Scientist: How does the starting antibody Fv sit on its target, small nuclear ribonucleoprotein Sm D3 from Pichiaceae?

Target sequence: MGISVPIKLLNEAQGHIISLELNNGISYRGKLIEAEDNMNVQLKDVVVIGKDGSTQKASQVYIRGSQIQFFSLPEILVHAPMFETSKGQVSKKN

Starting design: VH: EVQLVQSGAEVKKPGASVKVSCKASGYNFTESVLHWVRQAPGQGLEWIGGITIILDFTKYRRKFQGRVTMTADTSTSTVYMELSSLRSEDTAVYYCTRLANPIEPGGSAYWGQGTLVTVSS VL: DVQVTQSPSSLSASVGDRVTITCRSSQSLQNEYGLNLLSWYLHKPGKAPQLLIYGASNRASGVPDRFSGSGSGTDFTLTISSLQPEDFATYYCLQQLQAPVTFGQGTKVEIK

Structure prediction before any mutation:
């Protein structure tokens, strides 16, 4: 069981690059395309990081929320009002 | 391992400027917010300002507006705070910090070791 | 600006005592996602501050179970259930809902 983020916040992270770690220690970093109410997510342009630090790339992955230990979302999404910043301004070019 | 490493202590005269550096490692520097906080002798903690790294957007406490500038260099993962027109009451330990993140497991707060700035005639 | 006020400013206690420190905010610290943007820090002379509690009630990594946070909205409490020798320090609450980020004035916990 991982730390639960509010589903509204996860939905706000769509279009952003996020990271997540699975219960088995494997990590994913990629663009969040879709988040479901049960925390299932679809990522694009993904780097998969194994427990040994090895990396692989994937164009898309679908990850079940039950397998996710925690998410790492852009900090600015939580603090946007403090900096008077539009939530959509955190996107990066690649 | 996450680290925030600050530049060394400074002794300045009134009216001078000081520039303190803070080099970050071990986390996603570009997508974070860094803050500067000081503690004068016998006083509590006082927020000076913060910088949203990716946007290069700063916010300062009103009392420091016009005297403080915060910048970031993403190529070296370093934030700078420059405080000008120094007064004796600016004598303090200055910290760079990533304050608590409520959506990260464990809170993910990190502090530099502090930089003593002494302003005296 | 959002003000946070701690009580008490100082206290004397013995090892084993239960200690309660309060923090009151001039407005609700709950954001649109339901998160309370209130944290508690411990600060000892010569050391950087250390996070104890974030999001009003979550213990930070490595923080012992004797530390707990409670409250929401405007009224928050840090509790140390059984004070240990290493807990004599100054404690700060801080809000991150709005700039300027504001700290409480601090609570110094001294050995009796």
């Amino acid at each position: 069981m991982g730390i639960s983020v509010p589903i509204k916040l996860l939905n706000e992270a769509q279009g952003h690059i996020i990271s997540l770690e699975l219960n088995n220690g494997i990590s994913y970093r990629g663009k969040l395309i879709e988040a479901e109410d049960n925390m299932n997510v679809q990522l694009k342009d993904v780097v998969v990081i194994g427990k040994d630090g090895s990396t692989q790339k994937a164009s898309q992955v679908y990850i079940r929320g039950s397998q996710i230990q925690f998410f790492s979302l852009p900090e600015i999404l939580v603090h946007a009002p403090m900096f008077e910043t539009s939530k959509g301004q955190v996107s990066k070019k690649n | 391992e996450v680290q925030l490493v600050q530049s060394g202590a400074e002794v300045k005269k009134p009216g001078a400027s000081v520039k303190v550096s803070c080099k970050a490692s071990g986390y996603n520097f570009t997508e974070s917010v860094l803050h500067w906080v000081r503690q004068a002798p016998g006083q509590g903690l006082e927020w000076i300002g913060g910088i949203t790294i990716i946007l290069d957007f700063t916010k300062y406490r009103r009392k420091f507006q016009g005297r403080v500038t915060m910048t970031a260099d993403t190529s070296t993962s370093t934030v700078y705070m420059e405080l000008s027109s120094l007064r004796s009451e600016d004598t303090a330990v200055y910290y760079c910090t990533r304050l608590a993140n409520p959506i990260e497991p464990g809170g993910s707060a990190y502090w530099g070791q502090g930089t003593l700035v002494t302003v005296s005639s | 600006d959002v003000q946070v006020t701690q009580s008490p400013s100082s206290l004397s206690a013995s090892v084993g005592d239960r200690v309660t420190i309060t923090c009151r905010s001039s407005q609700s610290l709950q954001n649109e996602y339901g998160l309370n943007l209130l944290s508690w820090y411990l600060h000892k002379p010569g050391k950087a501050p250390q996070l104890l509690i974030y999001g009003a009630s979550n213990r930070a990594s490595g923080v012992p179970d004797r530390f707990s946070g409670s409250g929401s909205g405007t009224d928050f409490t840090l509790t140390i259930s059984s004070l240990q020798p290493e807990d004599f320090a100054t404690y700060y609450c801080l809000q991150q809902l709005q700039a300027p980020v504001t700290f409480g004035q601090g609570t110094k916990v001294e050995i009796k």

Colleague: The heavy chain (HC) lays CDR-H2 against target I76 and F83, and CDR-H3 along F70 to V78. The light chain (LC) meets target P6 to E12 through CDR-L1, and H79 and M82 through CDR-L3. All structures and outcomes here are computed, not measured. Numbering is sequential along each chain, and residues without an HC or LC label are the target's.

Scientist: What does Y to F at LC position 33 do?

Colleague: The tyrosine rests on target P6, K8, L9 and E12 and hydrogen-bonds to K87. Computed binding goes down. No reliable pose emerges, so the missing hydroxyl is only a plausible cause. The starting design remains the template, our best so far.

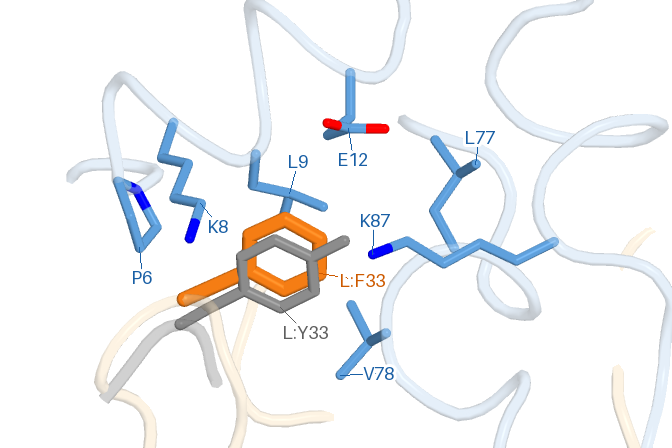
Y to F at LC position 33 near target K8, E12 and K87, with the old side chain gray, the new one orange and target residues blue. Dashes in these pictures mark polar contacts in a single prediction; the text counts only contacts that most of the models share.

Scientist: And T to L at HC position 52?

Colleague: The threonine touches target I76. The mutation is predicted to improve binding and joins the template. Leucine reaches both I76 and F83, probably suiting this hydrophobic patch better than a short polar residue.

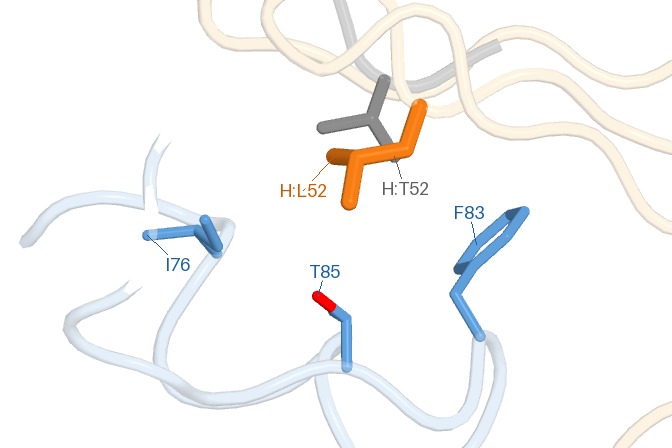
T to L at HC position 52, with target I76 and F83.

Scientist: What about L to Y at HC position 55?

Colleague: In this template the leucine lies against target V90. Computed binding holds steady, so leucine stays. Tyrosine simply makes the same contact.

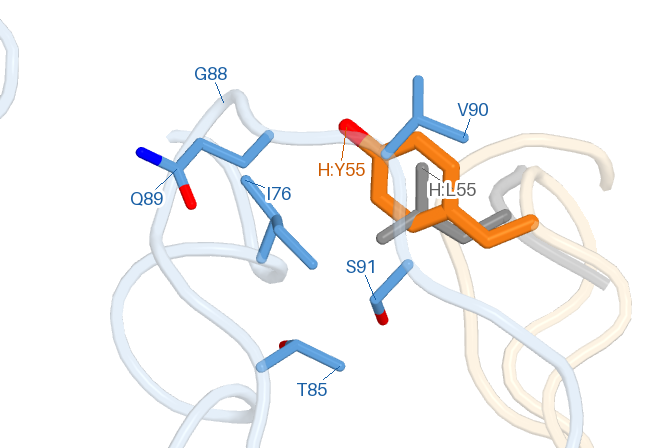
L to Y at HC position 55, with target T85 and V90.

Scientist: How does G to W at HC position 50 fare?

Colleague: This CDR-H2 glycine grazes target F83. The variant is predicted to bind far worse and has no dependable pose. There is probably no room for a large ring.

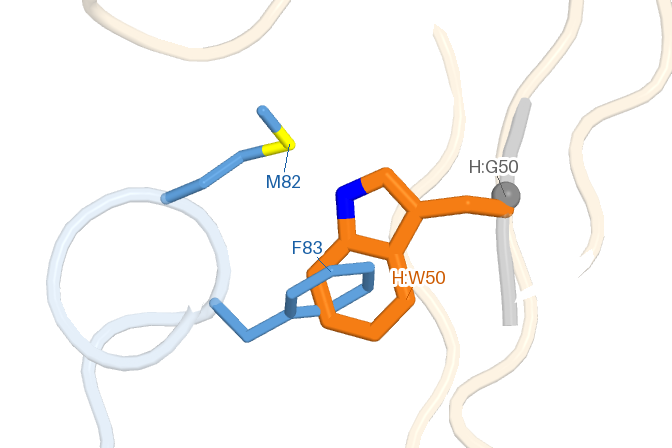
G to W at HC position 50, laid onto the earlier pose beside target M82 and F83.

Scientist: Suppose F to A at HC position 57 comes with Q to K at LC position 98?

Colleague: The phenylalanine contacts target F83 and K93, while the glutamine only brushes M82. The predicted effect is positive, and both mutations carry forward. Alanine still touches F83, lysine stays marginal, and HC P102 gains contact with V78. Removing the ring may ease the fit, but this pair cannot separate the two mutations.

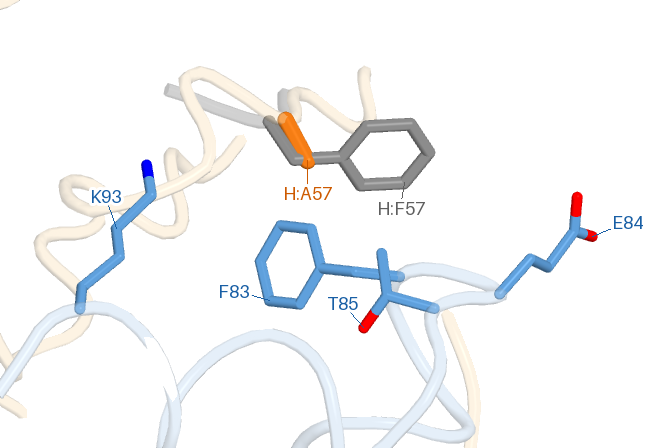
F to A at HC position 57, with target F83 and K93.

Scientist: What of A to N at HC position 100?

Colleague: This CDR-H3 alanine has no lasting target contact. The predicted effect is neutral, and alanine stays. Asparagine just reaches H79, apparently too lightly to matter.

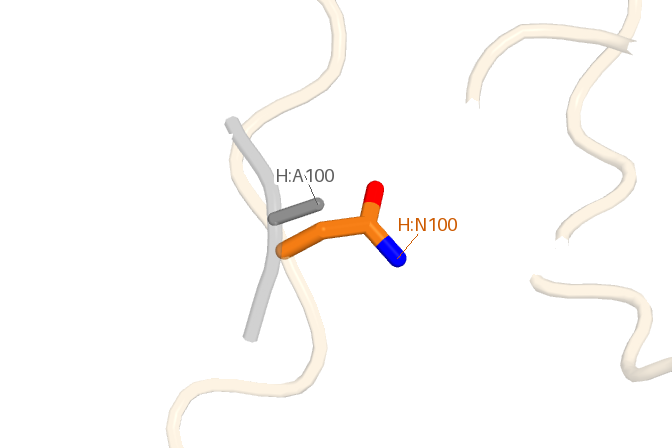
A to N at HC position 100, with no target residue close enough to show.

Scientist: And I to L at HC position 51 with A to R at HC position 57?

Colleague: The isoleucine skims target F83 and the alanine rests on it. Computed binding is about level, so neither mutation is kept. Leucine remains peripheral, while arginine hydrogen-bonds to the F83 backbone without evident net benefit.

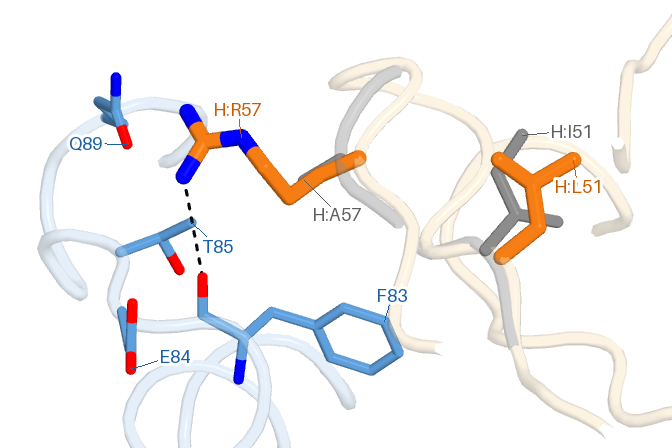
I to L at HC position 51 and A to R at HC position 57, with target F83 and E84.

Scientist: What happens with T to S at HC position 58?

Colleague: The threonine hardly reaches target F83. The variant is predicted to bind about equally, and the template stands. Serine is similarly remote, suggesting the methyl group matters little.

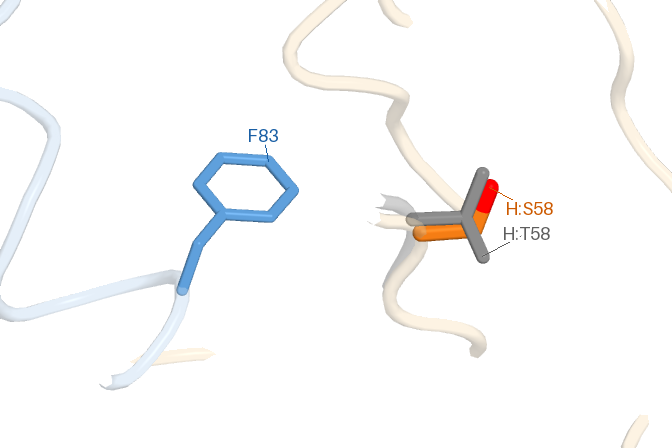
T to S at HC position 58, with target F83.

Scientist: How about N to R at LC position 58?

Colleague: This CDR-L2 asparagine brushes target I3. Predicted binding is essentially unchanged, so asparagine stays. Arginine settles against I3, but HC E104 loses its hydrogen bond to S72 and HC P105 leaves F70, perhaps cancelling the gain.

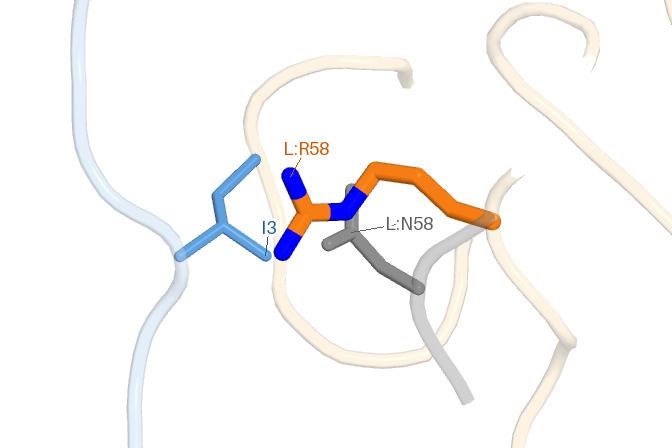
N to R at LC position 58, with target I3.

Scientist: And A to R at HC position 100?

Colleague: The alanine still lacks a steady target partner. The mutation is predicted to impair binding. Arginine finds no partner either, and the bond from HC E104 to S72 disappears. Since asparagine is tolerated, arginine's length or charge may disturb the loop.

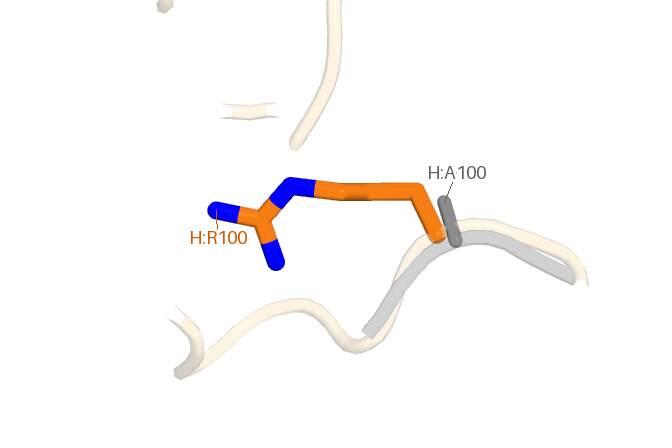
A to R at HC position 100, with no target residue in drawing range.

Scientist: What about Y to P at LC position 33 plus L to V at LC position 35?

Colleague: The tyrosine covers target K8, L9 and E12 and bonds to K87, while the leucine touches P6. Computed binding goes down sharply, with no trustworthy pose. Proline removes the ring and may distort CDR-L1, though valine could contribute.

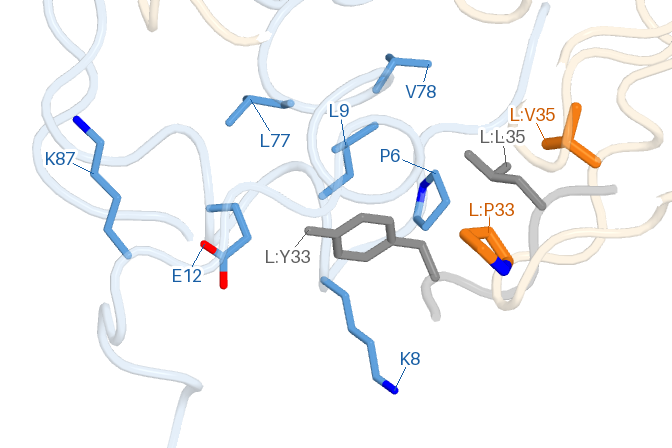
Y to P at LC position 33 and L to V at LC position 35, with target P6, K8, L9 and E12.

Scientist: What does N to Y at LC position 31 do?

Colleague: The asparagine lightly touches target V78. The predicted effect is strongly negative. Without a reliable pose, crowding by the ring is only a guess.

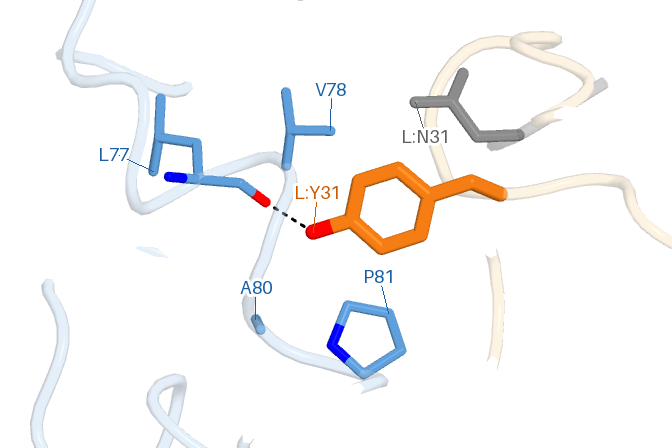
N to Y at LC position 31, with target L77 and V78.

Scientist: And A to F at HC position 57?

Colleague: The alanine sits against target F83. This reversal is predicted to bind worse. Phenylalanine adds T85 and K93, but HC L55, HC K59 and LC V101 lose packing on T85, E84 and M82, respectively. That supports alanine's role in the earlier pair. As flexible arginine seems tolerated, the rigid ring may be the problem.

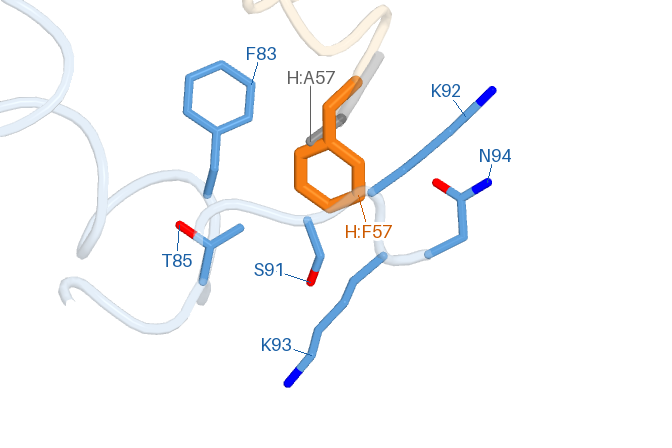
A to F at HC position 57, with target F83, T85 and K93.

Scientist: How does P to Y at HC position 105 fare?

Colleague: The proline lies on F70 in a target strand. Computed binding goes up, making this the template. Tyrosine keeps F70 and adds a backbone hydrogen bond to S72, while HC E104 loses its bond there. HC N101 also bonds to the L73 backbone. Replacing proline frees a backbone NH, which may matter more than the ring.

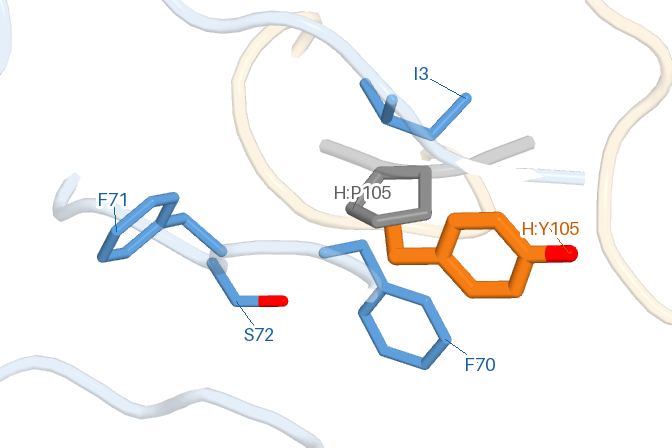
P to Y at HC position 105, with target F70 and S72.

Scientist: Suppose L to R at HC position 55 accompanies I to T at HC position 103?

Colleague: The leucine touches target T85, V90 and K93. The isoleucine contacts L9, L73, P74, L77 and V78, pairing backbones with L73. Together the mutations are predicted to improve binding, and both enter the template. Arginine merely grazes A80. Threonine retains the pairing, adds another hydrogen bond to the L73 backbone, and touches L73, P74, E75 and V78. Its hydroxyl may explain the gain, but neither mutation is isolated.

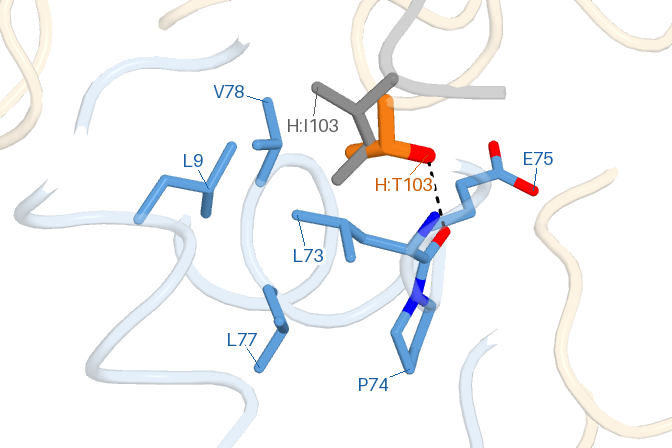
I to T at HC position 103, with target L73, P74, E75 and V78.

Scientist: What about T to P at HC position 103 with Y to F at LC position 33?

Colleague: The threonine bonds to target L73, and the tyrosine covers K8, L9 and E12. The variant is predicted to bind much worse. Phenylalanine preserves that packing, whereas proline loses L73 and only skims I3. Proline's inability to donate hydrogen bonds probably matters, but the phenylalanine is also unfavorable alone in the starting design.

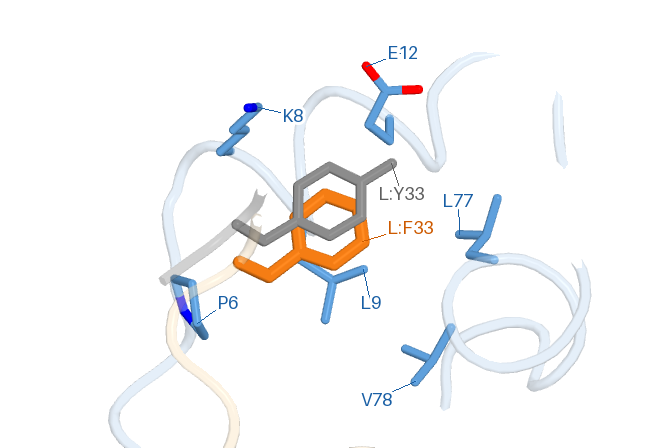
Y to F at LC position 33, with target K8, L9 and E12.

Scientist: And H to Y at HC position 35 with Q to L at LC position 96?

Colleague: Both original residues brush target M82, and the glutamine also H79. Computed binding goes down steeply. Both replacements press against H79 and M82, and tyrosine hydrogen-bonds to H79, yet HC contacts with P74, E75 and E84 are lost. The pair may shift the target helix, though individual effects are unresolved.

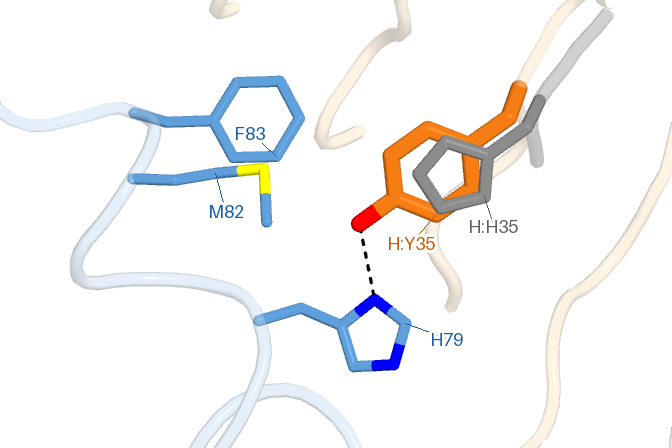
H to Y at HC position 35, with target H79, M82 and F83.

Scientist: What does G to H at HC position 50 do?

Colleague: The glycine scarcely meets target F83. The mutation is predicted to impair binding severely. Histidine contacts M82 and F83, but HC L52 loses A80, HC A57 loses F83, and HC V33 loses its bond to E75. As with tryptophan, a ring probably takes space the target needs.

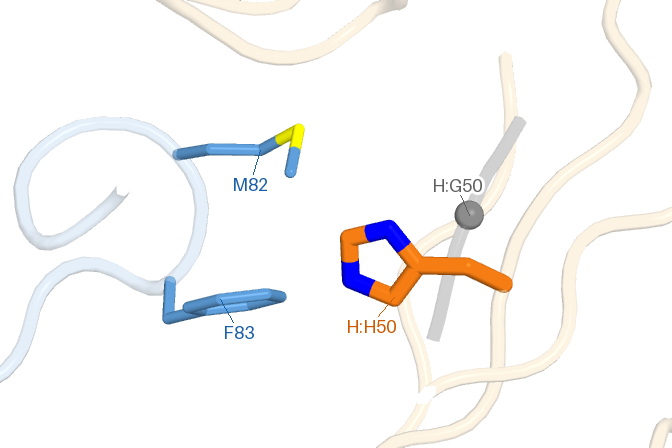
G to H at HC position 50, with target M82 and F83.

Scientist: Which design ranks highest overall?

Colleague: The template carrying HC L52, HC R55, HC A57, HC T103, HC Y105 and LC K98. It is predicted to bind far better than the start, with a confidently modelled interface.

Its sequence: VH: EVQLVQSGAEVKKPGASVKVSCKASGYNFTESVLHWVRQAPGQGLEWIGGILIIRDATKYRRKFQGRVTMTADTSTSTVYMELSSLRSEDTAVYYCTRLANPTEYGGSAYWGQGTLVTVSS VL: DVQVTQSPSSLSASVGDRVTITCRSSQSLQNEYGLNLLSWYLHKPGKAPQLLIYGASNRASGVPDRFSGSGSGTDFTLTISSLQPEDFATYYCLQQLKAPVTFGQGTKVEIK

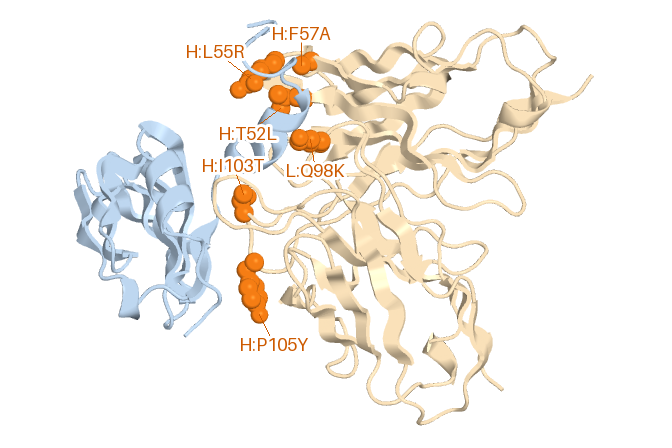
The whole final complex, with the target pale blue, the binder pale orange and side chains that differ from the start as orange spheres.

Scientist: So what does this target want from a binder?

Colleague: Around target F83, the predictions favor aliphatic packing from HC V33, HC L52 and HC A57, with HC G50 leaving room. Along F70 to L73, they favor hydrogen-bond donors over proline, as in HC Y105 and HC T103, though the threonine's evidence comes from paired mutations. Positively charged HC R98 pairs with E75, and tyrosine at LC position 33 covers the helix bearing K8, L9 and E12.

They disfavor rings at HC positions 50 and 57, tyrosine at LC position 31, arginine at HC position 100, replacing LC Y33, and combining HC Y35 with LC L96. Added contacts near M82 and F83 appear to help only when the surrounding interface can accommodate them.